Student: The target is a YmaF family protein, with this sequence: MSEFIRIDNNRGIVQPVVQTTEAPAFAHAHYFQTITDVTLDHAHRMELFTYPVNGNSTDGHVHTFQGHTLMADGHFHRYVGTTGPAVGLPNGEHYHRIVSRVDDEPFITQGNFYTTILTIPRHTHTYSGVTGRGIGSAVDPESVS

The starting binder is: MKIKFIEFRKGKRSLVFIIKREGDRAKLWVFWLDENGNVYFEYSSDEEMSLEEVERIMEEFLELFRRQ

In silico complex, binder last:
Amino acid sequence: MSEFIRIDNNRGIVQPVVQTTEAPAFAHAHYFQTITDVTLDHAHRMELFTYPVNGNSTDGHVHTFQGHTLMADGHFHRYVGTTGPAVGLPNGEHYHRIVSRVDDEPFITQGNFYTTILTIPRHTHTYSGVTGRGIGSAVDPESVS
Amino acid sequence: MKIKFIEFRKGKRSLVFIIKREGDRAKLWVFWLDENGNVYFEYSSDEEMSLEEVERIMEEFLELFRRQ
């Protein structure tokens, strides 16, 4: 299962970073939910988690993400993107800003497949917002199992 | 509204589940990471599912992961 070794931090001693045996964090991910701009009299809701990466609040890391929007006006769009760099918070957590646009090809689900829909003109939507905090296993007391 | 991040490791590869739960319903994200930490496979649910369905899907991914 996990290859990590946990250390009791109640000793109250700050160790040099190269001497800690704490292996707290695997990859972490961020929740992002938004509504696109209104284009052609509709918008799409989006809900995603970024791809997991290792990173912290001060290293400027980014996450990639991809998926598809929820249905609106009889179709959905696919998206792929990259967040802005980590923005640190006073409590040591961080978030990322996302500013992007969806792919311009409209799709519908048909059975177990999805396909383009020719009666809807190609169009795109912009979206923006900020992610939630990083969710991972090791340094978040609520995520330790 | 609870989020769980669960990671299973085999060698240098890992399988990550993220579960966003609201009551007895949840959405599931699955990421499969290679030895460099790059995602090479993903799954995500479009709609909320029962906890039983989430567990069933997780078991299927775990079985596949353990065979590799």
């Amino acid at each position: 299962m996990s290859e990590f070794i946990r250390i009791d931090n109640n000793r109250g001693i700050v160790q040099p970073v190269v001497q800690t045996t704490e292996a707290p964090a695997f990859a972490h991910a961020h929740y992002f939910q938004t509504i696109t701009d209104v284009t052609l009299d509709h918008a799409h809701r989006m809900e995603l988690f970024t791809y997991p990466v290792n990173g912290n609040s001060t290293d400027g890391h980014v996450h990639t993400f991809q998926g598809h929007t929820l249905m609106a006006d009889g179709h959905f769009h696919r998206y792929v993107g990259t967040t802005g760099p980590a923005v640190g918070l006073p409590n040591g957590e961080h978030y990322h800003r996302i500013v992007s646009r969806v792919d311009d090809e409209p799709f519908i689900t048909q059975g177990n497949f999805y396909t383009t829909i020719l009666t809807i003109p190609r169009h795109t939507h912009t979206y923006s917002g900020v992610t939630g905090r990083g969710i991972g296993s090791a340094v978040d007391p609520e995520s330790v199992s | 509204m609870k989020i769980k991040f669960i990671e299973f490791r085999k060698g240098k590869r890992s399988l990550v589940f993220i579960i966003k739960r609201e009551g007895d319903r949840a959405k599931l994200w699955v990421f499969w990471l290679d030895e460099n930490g790059n995602v090479y496979f993903e799954y995500s649910s479009d709609e909320e599912m029962s906890l039983e369905e989430v567990e069933r899907i997780m078991e299927e991914f775990l079985e596949l992961f353990r065979r590799q």

Tutor: All structures and binding changes here are computed predictions, not measurements.

Student: Does the I3F/F5W variant lose or gain affinity relative to the starting binder?

Tutor: It gains predicted affinity and becomes the running best. Both edits sit on the binder's first strand. F3 keeps the isoleucine's packing against target F49 and I135 and adds Y31. W5 keeps target A27, H28, I135 and G136 and also reaches A29 and P52 as the pose shifts. The larger rings plausibly cover more nonpolar surface, though neither edit can take the credit alone.

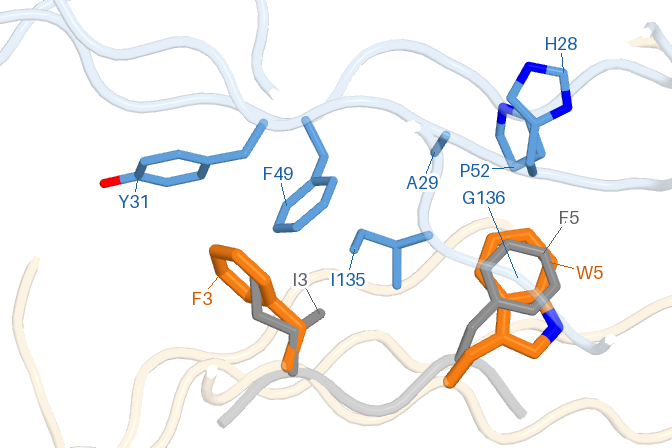
I3F/F5W near target H28, Y31, F49, P52 and I135, with old side chains gray, new ones orange and target residues blue. These views use one predicted model apiece and draw its polar contacts as dashes; some don't hold up in repeat predictions, and the text doesn't count them.

Student: Before I put G37L on the order sheet, does it hurt binding?

Tutor: No, it is predicted to help, and it is carried forward. The glycine, in a binder loop, has no steady contact with the target. In a shifted pose, leucine rests against target A27, P52, V53 and N54, so it probably buries surface that glycine, with no side chain, leaves open.

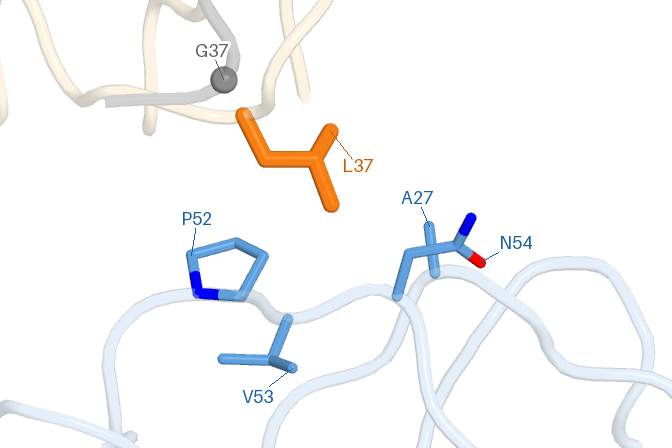
G37L beside target A27, P52, V53 and N54.

Student: Is F3H/V39A likely to make the binder stickier?

Tutor: No, it is predicted to be far less sticky. In the running best, F3 lies against target Y31, F49 and I135, and the binder's loop residue V39 against target Y51. The variant cannot be placed reliably, so its contacts are unknown. A more polar ring and a shorter side chain may weaken both patches.

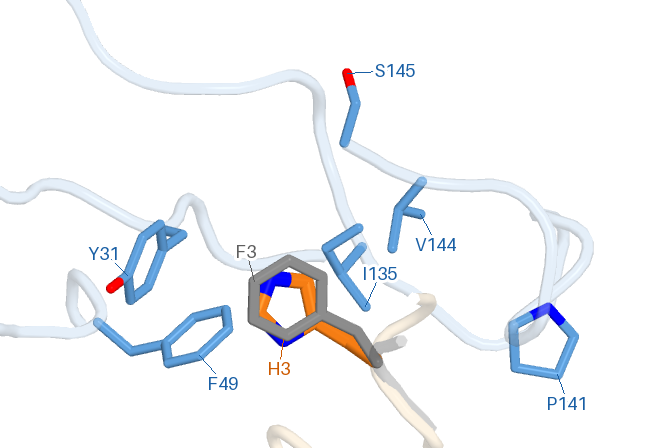
F3H laid onto the earlier pose, near target Y31, F49 and I135.

Student: Does F3Y lose or gain affinity relative to the running best?

Tutor: It loses predicted affinity, so F3 stays. Tyrosine touches the same target residues, Y31, F49 and I135, but the binder adopts a different pose. The added hydroxyl may be awkward to accommodate in this design, although the contacts alone don't explain the loss.

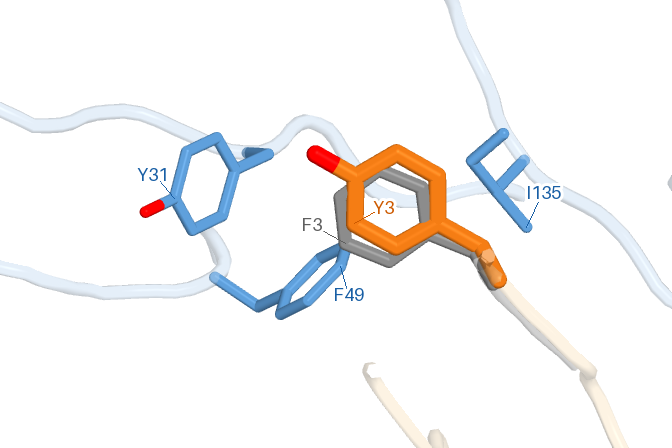
F3Y near target Y31, F49 and I135, with the old binder laid onto the new pose.

Student: Before I order F3M, does it hurt binding?

Tutor: Yes, modelled binding suffers. Methionine still meets target Y31 and F49 but not I135. The pose shifts, and target Y31 loses its packing with binder M1 and its hydrogen bond with binder K20. A flexible chain seems to span this patch less well than a flat ring.

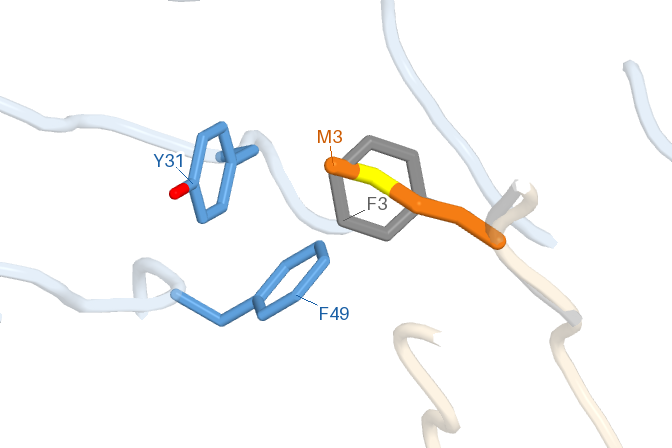
F3M near target Y31 and F49, with the old binder laid onto the new pose.

Student: Is E7R/K20A/F31Y likely to make the binder stickier?

Tutor: No, expect it to be far less sticky, and in a different pose. Binder K20, on the second strand, has a salt bridge to target E47 and a hydrogen bond to target Y31; alanine gives up both and touches target Y51. Binder position 31, on the third strand, leaves target F49, Y51 and P52 for I135. Binder E7 only grazes target S137, whereas R7 pairs with target E47 and lies against F49. Moving the positive charge may encourage this rearrangement, but the edits aren't separated.

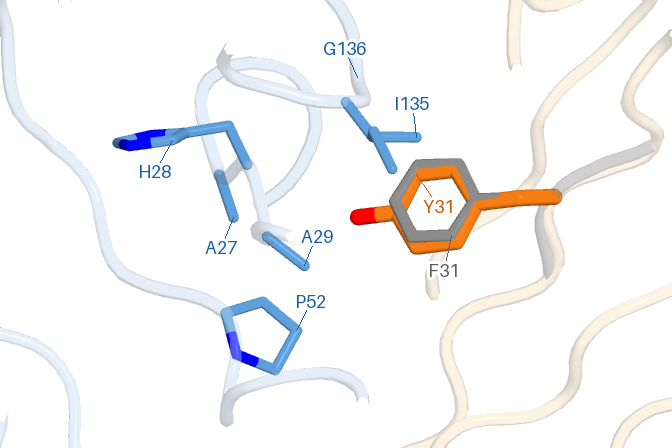
Binder F31Y near target A27, P52 and I135, with the old binder laid onto the new pose.

Student: Does the K27R/L37T/E42D variant lose or gain affinity?

Tutor: It loses affinity in the prediction. Binder R27 keeps the salt bridge to target E47, and binder D42 keeps the hydrogen bond to target Y51. The visible difference is at T37, which loses target A27 and only brushes P52, V53 and N54. That fits a need for leucine's nonpolar bulk, though the other edits may contribute.

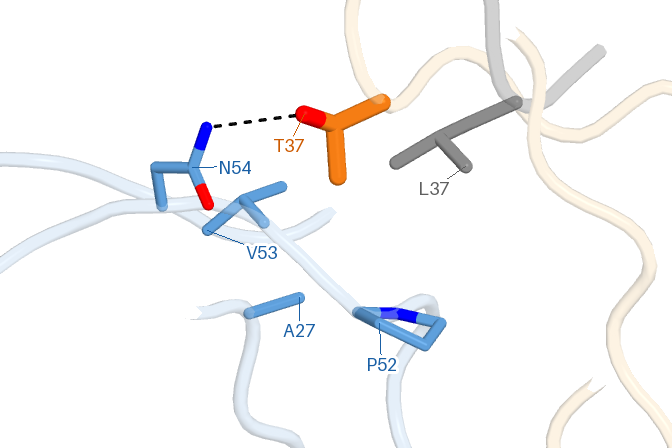
L37T beside target A27, P52, V53 and N54.

Student: Before F3H alone goes on the order sheet, does it hurt binding?

Tutor: Yes, predicted binding suffers badly. Histidine still contacts target Y31, F49 and I135, but the pose shifts. Binder M1 loses its packing and K20 its hydrogen bond with target Y31, and binder F31 comes away from target F49. So this edit is costly even without V39A, probably because a smaller, more polar ring suits the hydrophobic patch poorly.

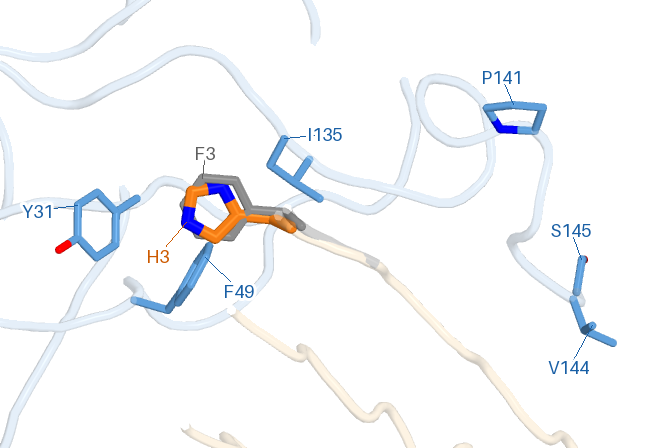
F3H beside target Y31, F49 and I135.

Student: Is K2E/E7K/E42M likely to make the binder stickier?

Tutor: No, predicted binding is about unchanged, so the running best stays. Binder position 2 loses its faint touch on target E142 and V144, while K7 gains a salt bridge to target D140. On the binder's fourth strand, M42 still leans on target Y51 but lacks glutamate's hydrogen bond. The gains and losses may cancel.

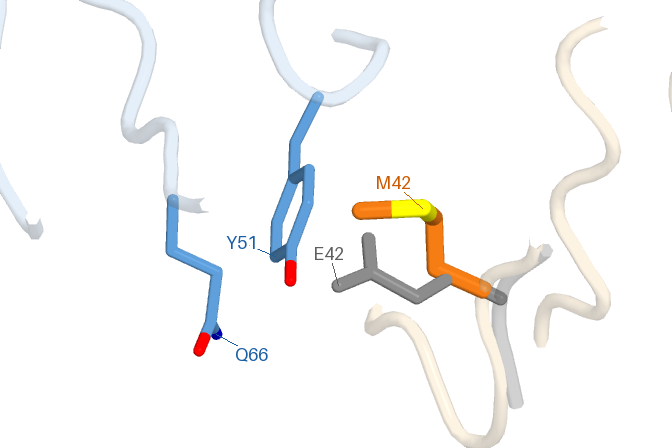
E42M beside target Y51 and Q66.

Student: Does W5F/V39L/E42A lose or gain affinity relative to the running best?

Tutor: It loses a great deal of predicted affinity. Binder F5 holds target I135, G136 and S137 but misses A27, H28 and P52, which tryptophan also covers. Binder L39 and A42 both still touch target Y51, though the hydrogen bond from position 42 is gone. The smaller ring is a reasonable suspect, but no variant isolates it.

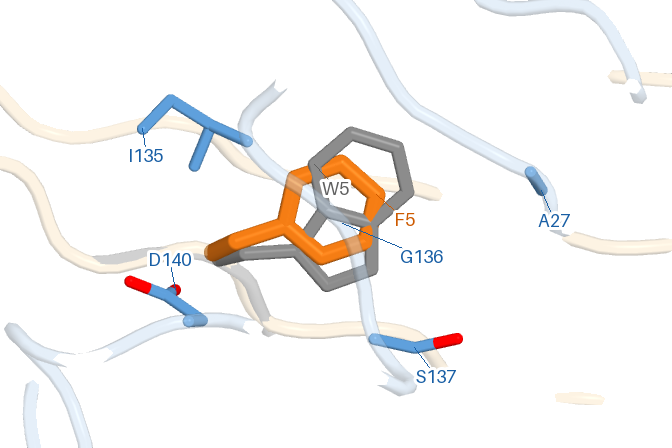
W5F near target A27, I135, G136 and S137, with the old binder laid onto the new pose.

Student: Before I order L33I, does it hurt binding?

Tutor: Yes, computed binding suffers severely. Leucine, on the binder's third strand, sits against target P52, and isoleucine has no steady contact. As the pose shifts, binder F31 loses target F49 and binder L37 loses target A27 and V53, while binder F41 picks up target Y51 and Q66. The two side chains are the same size, so branching next to the backbone probably spoils the fit.

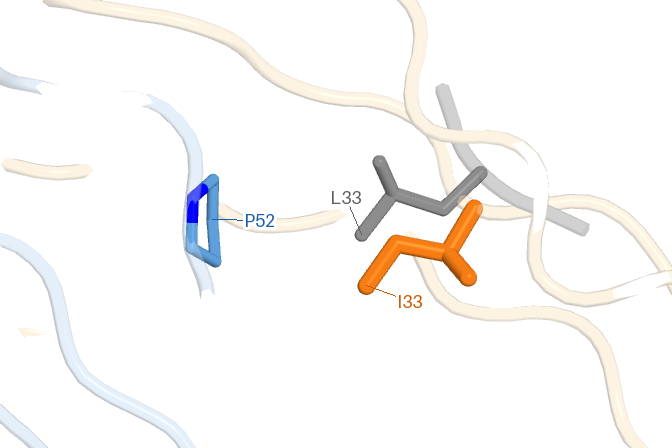
L33I beside target P52.

Student: Is F3Y/E7R/F8K likely to make the binder stickier?

Tutor: Yes, it is predicted to be stickier, and all three edits enter the running best. Y3 keeps target Y31, F49 and I135, and R7 settles against target P141. Where F8 has no steady contact, K8 forms a salt bridge with target E142 and touches V144. In the shifted pose, the unedited binder R9 makes backbone-to-backbone hydrogen bonds with target E142 and V144, although some contacts go, including binder K20's hydrogen bond to target Y31. Since F3Y alone is unfavorable, the gain plausibly comes from engaging this target loop.

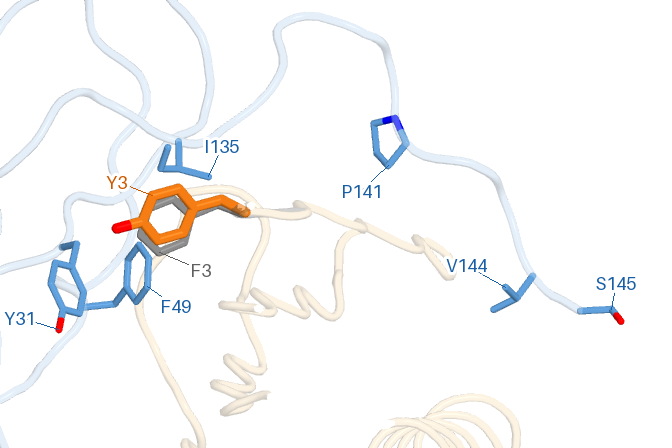
F3Y with target Y31, F49, I135, P141 and V144.

Student: Does K27R alone lose or gain affinity?

Tutor: It loses predicted affinity by a wide margin. At this third-strand position, lysine and arginine both lie against target E47 and form a salt bridge with it, so the contacts don't explain the result. Keeping the charge is evidently not enough.

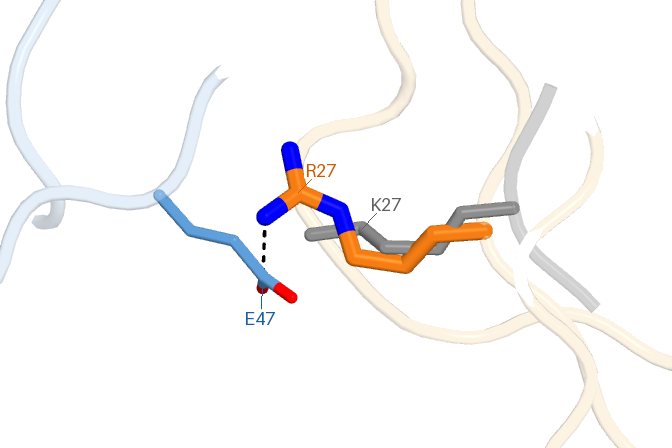
K27R beside target E47.

Student: Before I put K20I/L33M/F65Y on the order sheet, does it hurt binding?

Tutor: Yes, predicted binding suffers greatly, and no trustworthy pose emerges. In the running best, binder K20 pairs with target E47 and touches Y31, binder L33 meets target P52, and F65, on the binder's helix, meets target V144. Isoleucine cannot form that salt bridge, but any of the edits could be responsible.

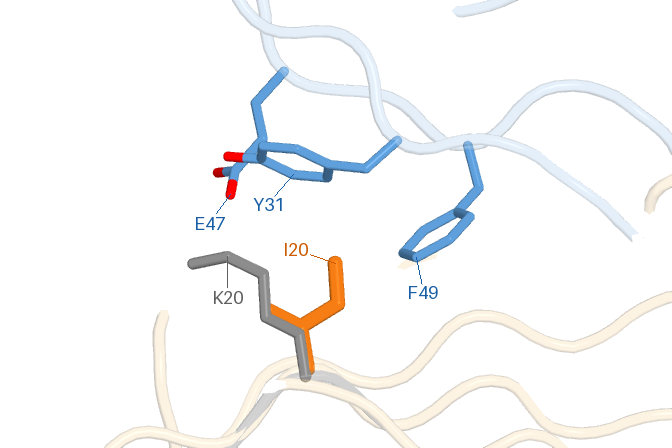
K20I laid onto the earlier pose, near target Y31, E47 and F49.

Student: Is Y3Q/R9A/E42D likely to make the binder stickier?

Tutor: No, it is modelled as less sticky, with a different pose. Binder Q3 lets go of target Y31, F49 and I135. Binder A9 loses arginine's hold on target P141 through V144, including the backbone bonds and a hydrogen bond to S143. Binder D42 keeps target Y51 and adds a hydrogen bond to Q66, which apparently cannot offset the losses along the first strand.

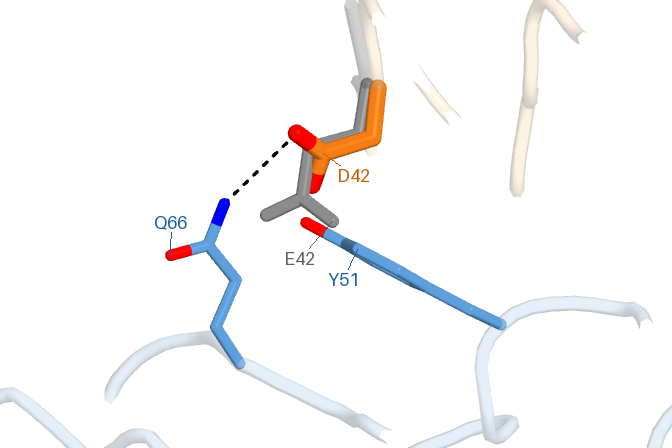
E42D near target Y51 and Q66, with the old binder laid onto the new pose.

Student: Does E22D lose or gain affinity relative to the running best?

Tutor: It loses predicted affinity heavily. E22, on the binder's second strand, has no steady target contact, yet the variant cannot be positioned with confidence. Contacts offer no explanation. Aspartate is generally less favorable in strands, so an effect on the binder's fold is possible.

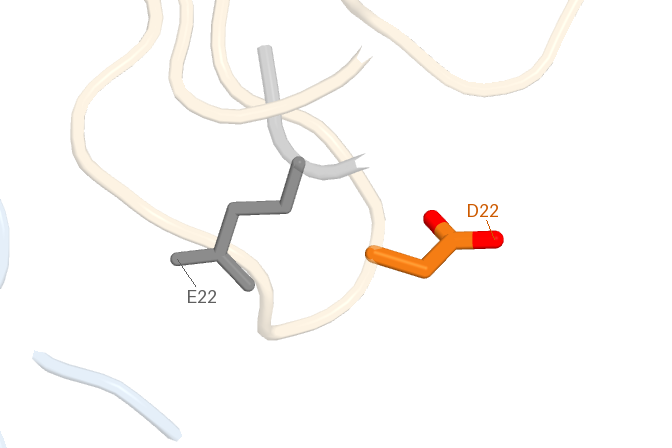
E22D laid onto the earlier pose, with no target residue close enough to draw.

Student: Which design is best overall?

Tutor: The one carrying I3Y/F5W/E7R/F8K/G37L. It is predicted to bind far better than the start, with a confidently modelled interface. Its sequence is: MKYKWIRKRKGKRSLVFIIKREGDRAKLWVFWLDENLNVYFEYSSDEEMSLEEVERIMEEFLELFRRQ

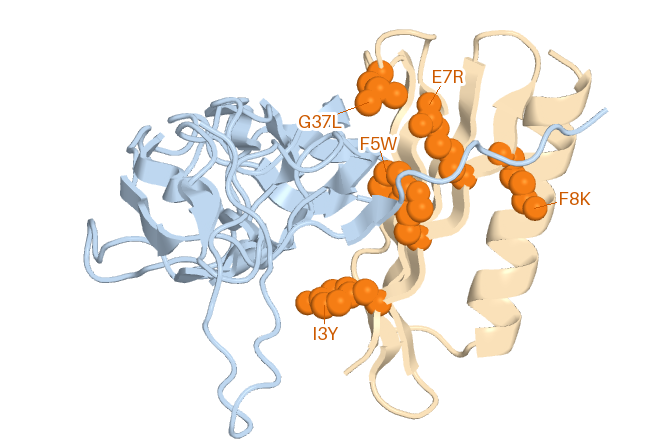
The whole final complex, with the target pale blue, the binder pale orange and side chains that differ from the start as orange spheres.

Student: What does this target want from a binder?

Tutor: The predictions favor broad hydrophobic coverage. That means phenylalanine or, alongside R7 and K8, tyrosine at binder position 3 against target Y31, F49 and I135, and tryptophan at 5 reaching from target I135 to P52. Leucine suits both 33, against target P52, and 37, against target V53 and N54. Binder W29, F31 and V39 cover the target stretch from E47 to P52.

Around that core, they favor lysines at binder 20 and 27 for target E47, and R7, K8 and R9 along the target's P141 to V144 loop. Binder E42 hydrogen-bonds to target Y51, though its own contribution is never isolated.

They argue against histidine or methionine at 3, and less directly against glutamine there or smaller side chains at 5 and 37. Even conservative swaps call for caution, since L33I, K27R and E22D each sharply weaken predicted binding.